Q: The target is an HPt domain-containing protein: MYVTSLPKNILSTLINLGHGDNTTLNTIIGLYRDQAPNMIAHIKLSASEKESQELKNAAHKFKGVCMNLGFTPLGDICADIETAGLQRNYVRVNALCTQLEDLHTLLISRMLSLSHG

The starting nanobody, numbered sequentially like the target, is: QVQLVESGGGLVQAGGSLRLSCAASRRGSYILASAWFRQAPGKEREFVAKIKSLDKTTTYGDSVKGRFTISRDKGKNTVYLQMDSLKPEDTAVYYCAASKLESPSTDASEYDYWGQGTQVTVSS

A: All structures and substitution effects here are computed predictions, not measurements.

Q: Binder Glu102 in CDR3 contacts target Ala41 and makes a backbone hydrogen bond to target Asn38; binder Glu110 has no steady contact. Would E102K with E110D leave predicted binding unaffected?

A: No, predicted binding drops sharply, so the starting design remains the current lead. No reliable pose emerges to explain why.

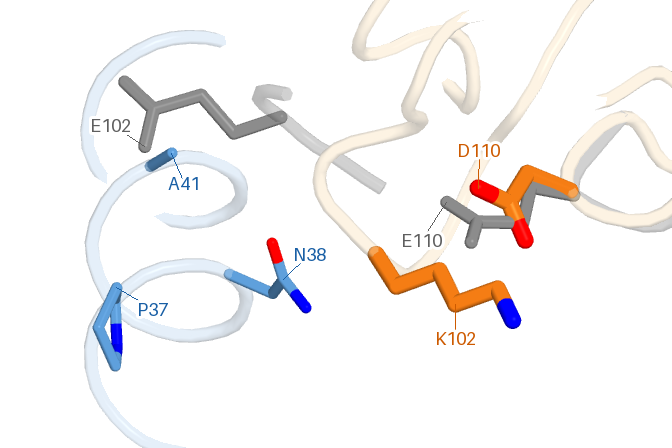
E102K and E110D overlaid on the earlier pose, with old side chains gray, new ones orange, and target Pro37, Asn38 and Ala41 blue. Each close-up shows one of several predicted models, with close polar atoms joined by dashes; the text goes by what most predictions agree on, which may be fewer bonds.

Q: Binder Lys52 in CDR2 has no steady contact. Does K52I with E102K weaken or strengthen the modelled grip?

A: Neither; it is essentially unchanged, and the lead stays. Ile52 makes no lasting contact, while Lys102 keeps glutamate's contacts and adds target Pro37. A backbone bond can plausibly survive a reversed side-chain charge.

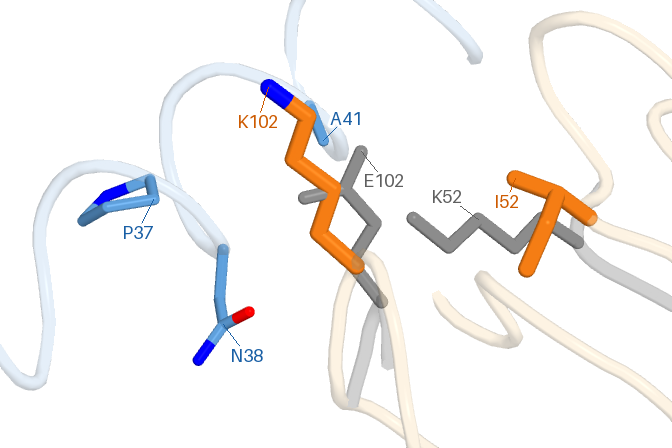
E102K and K52I, with target Pro37, Asn38 and Ala41.

Q: Binder Ser53 in CDR2 rests against target Leu45. Does S53Y with E102K and E110D outperform the current lead?

A: Yes, it is predicted to, and all three carry forward. Tyr53 and Lys102 keep their predecessors' contacts, and Asp110 has none. Binder Leu54 gains target Ala41, while binder Ser29 loses target Leu45 and Ser46. Only S53Y separates this from the first mutant, suggesting that a ring covers hydrophobic Leu45 better.

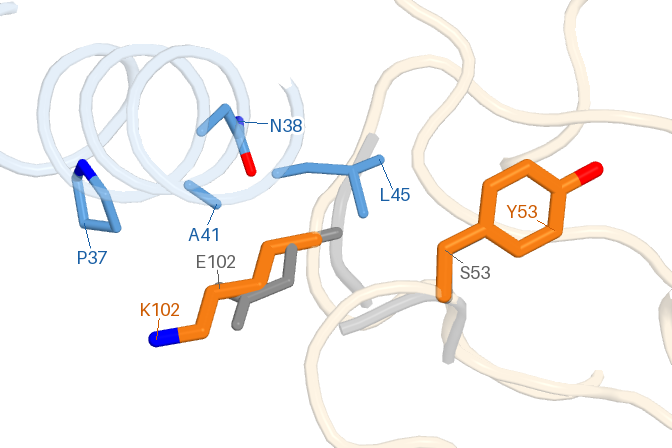
E102K and S53Y, with target Pro37, Asn38, Ala41 and Leu45.

Q: In CDR1, Gly28 grazes target Glu54 and Tyr30 contacts target His42; CDR2's Leu54 covers target Ala41, Lys44 and Leu45. How does G28L with Y30F and L54G stack up?

A: Behind the lead in predicted binding. Leu28 still only grazes. Phe30 keeps His42, adding target Lys61 and a backbone hydrogen bond to Glu54, but Gly54 loses its contacts. That lost packing may outweigh the gains.

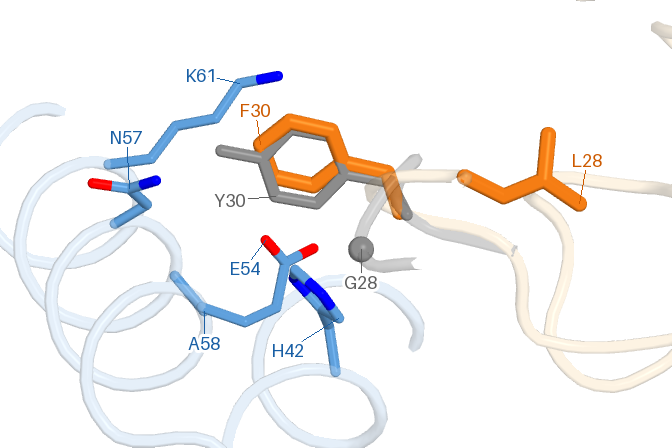
Y30F and G28L, with target His42, Glu54 and Lys61.

Q: CDR1's Leu32 lies against target Asn38, Ala41 and His42; CDR3's Lys100 brushes Asn38. Say we introduce L32F and K100S: gain, loss or no real change?

A: A large predicted loss, with no dependable pose. Phenylalanine may fit this helical surface less well than leucine, though K100S could also be responsible.

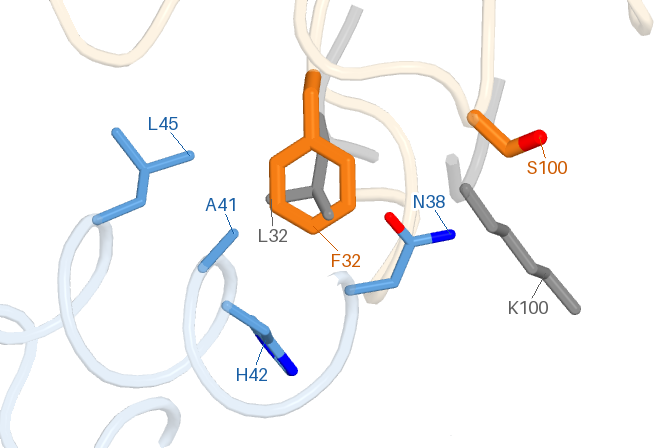
L32F and K100S, with target Asn38, Ala41, His42 and Leu45.

Q: CDR1's Ile31 skims target Leu45, and CDR3's Leu101 skims target Asn38. If built, would a mutant with I31T and L101S beat the current lead?

A: Most likely, yes: predicted binding improves, and both carry forward. Thr31 and Ser101 remain just as peripheral, so contacts don't explain the gain. Small polar residues may suit these edge positions.

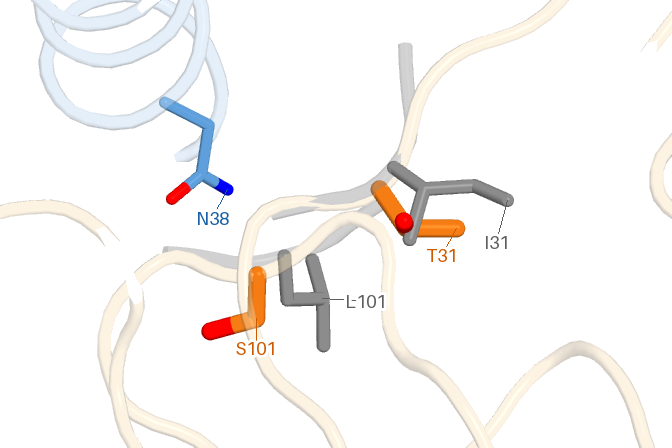
I31T and L101S, with target Asn38.

Q: Neither binder Lys52 nor CDR3's Ala108 steadily touches the target. Is it true that K52I with A108V would leave binding unaffected?

A: Yes, predicted binding is essentially unaffected, and neither is kept. Both new residues also lack lasting contacts, which probably explains it.

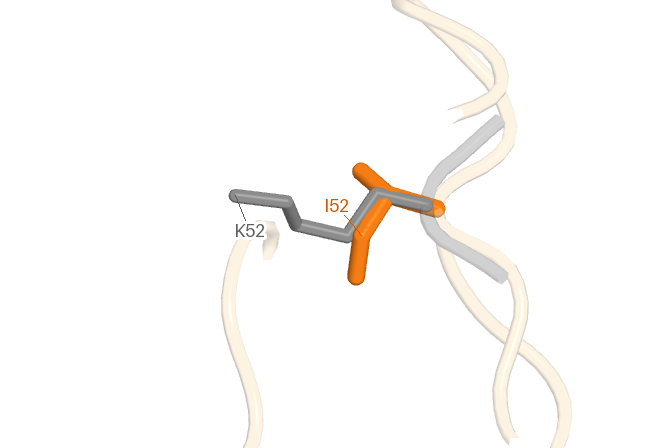
K52I, with no target residue near enough to draw.

Q: Binder Leu32 now also reaches target Leu45, and Lys100 brushes target Asn38. Binder Lys102 meets target Pro37 and Ala41 and bonds to Asn38. Do L32V, K100Y and K102I weaken or strengthen the grip?

A: They greatly weaken the predicted grip, leaving no trustworthy pose. Valine may be too short to span leucine's contacts, but any of the three could be responsible.

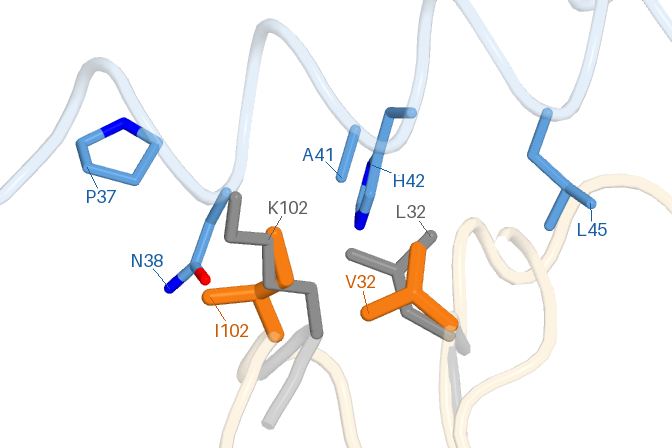
L32V and K102I, with target Pro37, Asn38, Ala41, His42 and Leu45.

Q: Binder Ser101 skims target Asn38, beside Lys102 on target Pro37 and Ala41. Does S101Q with K102L outperform the current lead?

A: No, it is predicted to underperform badly. Gln101 stays marginal; Leu102 keeps the backbone bond and Ala41 but loses Pro37. So small a contact change hardly explains so large a drop.

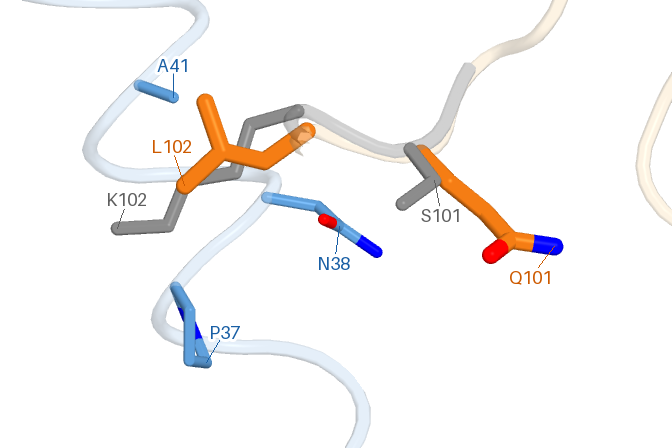
K102L and S101Q, with target Pro37, Asn38 and Ala41.

Q: In CDR1, Arg26 forms a salt bridge with target Glu54, and Tyr30 leans on target His42. With R26Q and Y30K, is there a gain, a loss or no real change?

A: A large computed loss, and the pose becomes uncertain. Removing both a charge pair and an aromatic contact is a plausible cause.

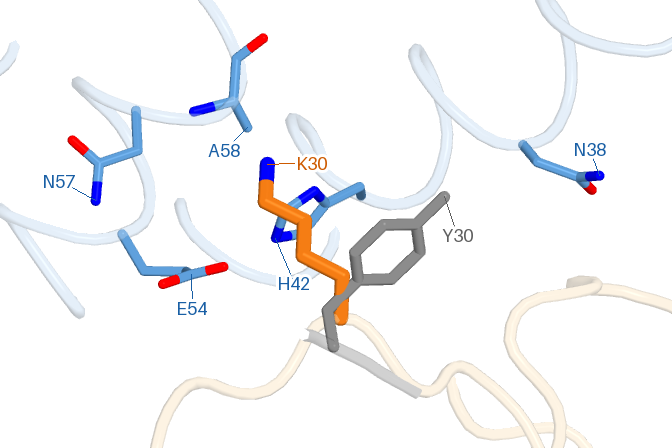
Y30K overlaid on the earlier pose, with target Asn38, His42 and Glu54.

Q: Y30N and K102R replace the binder's partners for target His42 and for target Pro37, Asn38 and Ala41, respectively. How does this mutant compare with the current lead?

A: It falls behind in the prediction. Both new residues retain those contacts, and binder Arg27 gains a salt bridge with target Glu51. Asparagine may offer His42 less surface than a ring, though its effect isn't isolated.

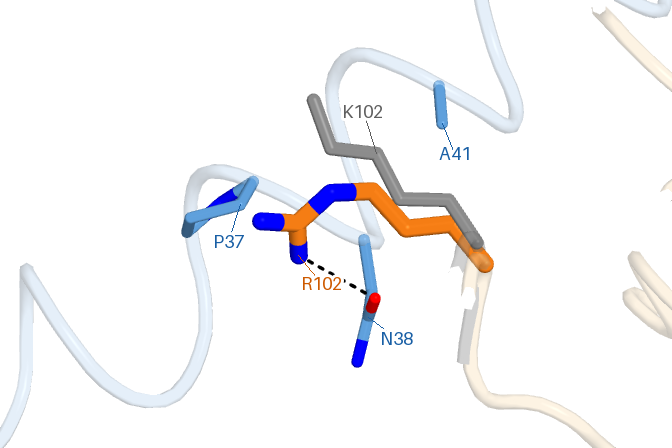
K102R, with target Pro37, Asn38 and Ala41.

Q: Binder Arg26 pairs with target Glu54, while Leu32 and Lys102 share target Asn38 and Ala41. Would R26Y, L32Y and K102S together beat the current lead?

A: Probably not; they are expected to fall far short, with no settled pose. Lost charge at 26, extra bulk at 32 and shorter reach at 102 could each contribute.

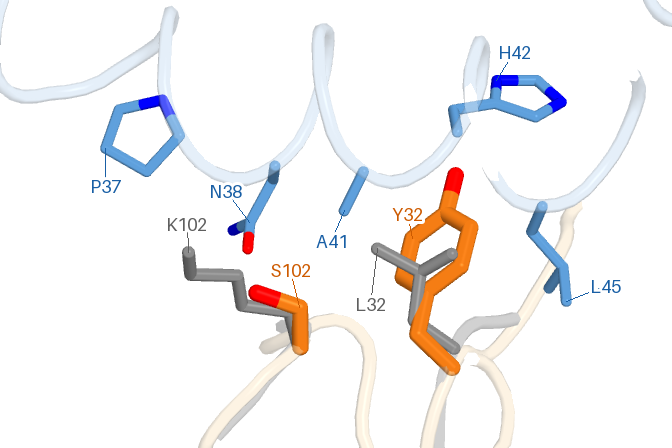
L32Y and K102S, with target Pro37, Asn38, Ala41, His42 and Leu45.

Q: Binder Tyr30 contacts target His42, and Thr31 grazes target Leu45. Would Y30Q with T31M leave binding unaffected?

A: No, predicted binding drops. Gln30 keeps His42 and adds a hydrogen bond to target Lys61, while Met31 stays peripheral. The new bond may not compensate for losing the ring or enlarging its neighbour.

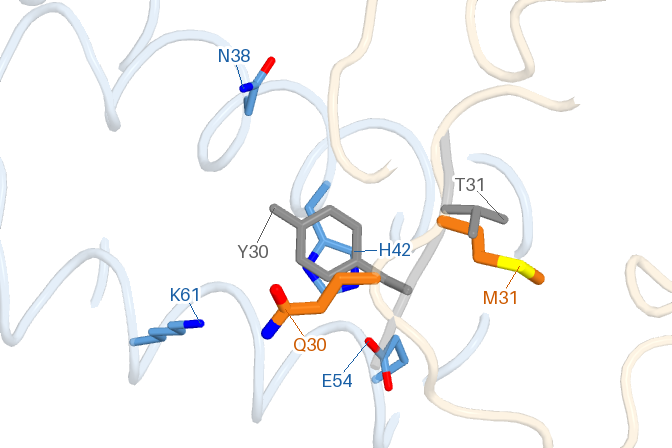
Y30Q and T31M, with target Asn38, His42, Glu54 and Lys61.

Q: Y30F alters that same partner of target His42, and S101T alters the binder serine skimming target Asn38. Do they weaken or strengthen the grip?

A: They weaken the modelled grip severely, and no convincing pose remains. Tyrosine's hydroxyl may matter, or threonine's branching may disturb CDR3; this pair cannot distinguish the two.

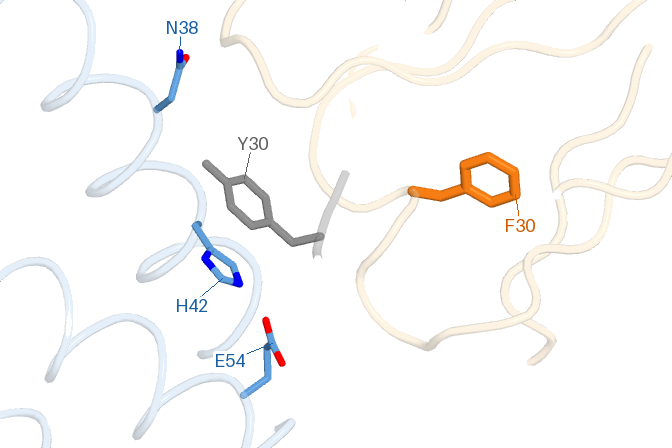
Y30F overlaid on the earlier pose, with target Asn38, His42 and Glu54.

Q: Returning to binder Tyr30 on target His42 and Thr31 near target Leu45, does Y30Q with T31L outperform the current lead?

A: No, it underperforms in the prediction. Gln30 still meets His42, and Leu31 scarcely reaches Leu45. The mutant seems to give up aromatic surface without gaining useful packing.

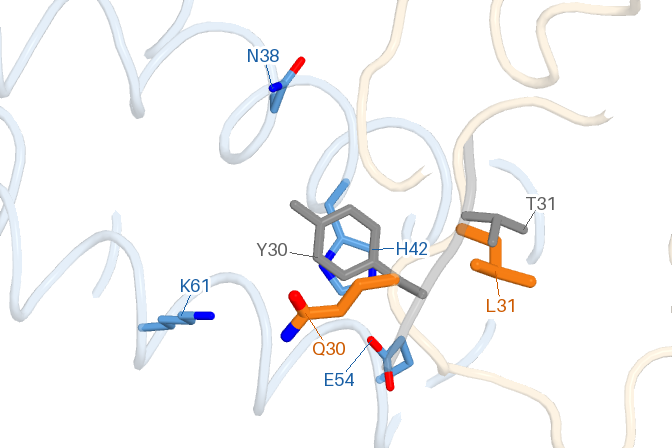
Y30Q and T31L, with target Asn38, His42, Glu54 and Lys61.

Q: Which design is best overall?

A: The one carrying I31T, S53Y, L101S, E102K and E110D. It is predicted to bind far better than the start, with moderate confidence in its interface.

Its sequence is: QVQLVESGGGLVQAGGSLRLSCAASRRGSYTLASAWFRQAPGKEREFVAKIKYLDKTTTYGDSVKGRFTISRDKGKNTVYLQMDSLKPEDTAVYYCAASKSKSPSTDASDYDYWGQGTQVTVSS

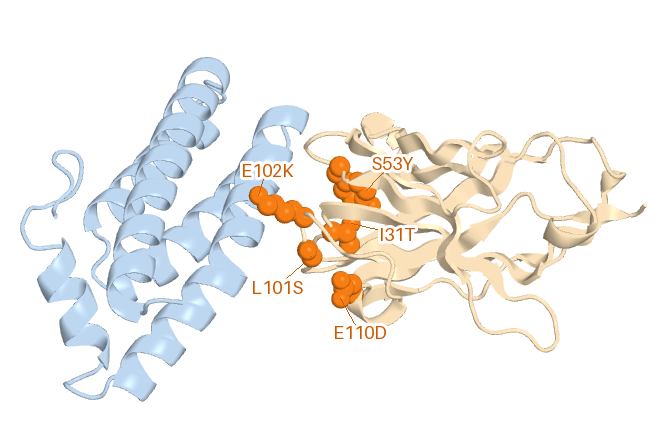
The final complex, with the target pale blue, the binder pale orange and substituted side chains as orange spheres.

Q: What does this target want from a binder?

A: The predictions favor covering the target's helical face from Pro37 to Leu45: leucines at binder positions 32 and 54 around target Ala41 and Leu45, Tyr53 on target Leu45, and Tyr30 on target His42. Binder Lys102 adds packing and a backbone bond to target Asn38, though its charge shows no clear advantage. Binder Arg26 and Arg72 pair with target Glu54 and Glu49, respectively, and binder Lys74 also rests on Glu49. At the binder's edge, small polar Thr31 and Ser101 are favored together.

The predictions disfavor replacing binder Arg26, Tyr30, Leu32 or Leu54, even conservatively at 30 and 32. Every such mutant carries other substitutions too, so each position's importance remains an inference.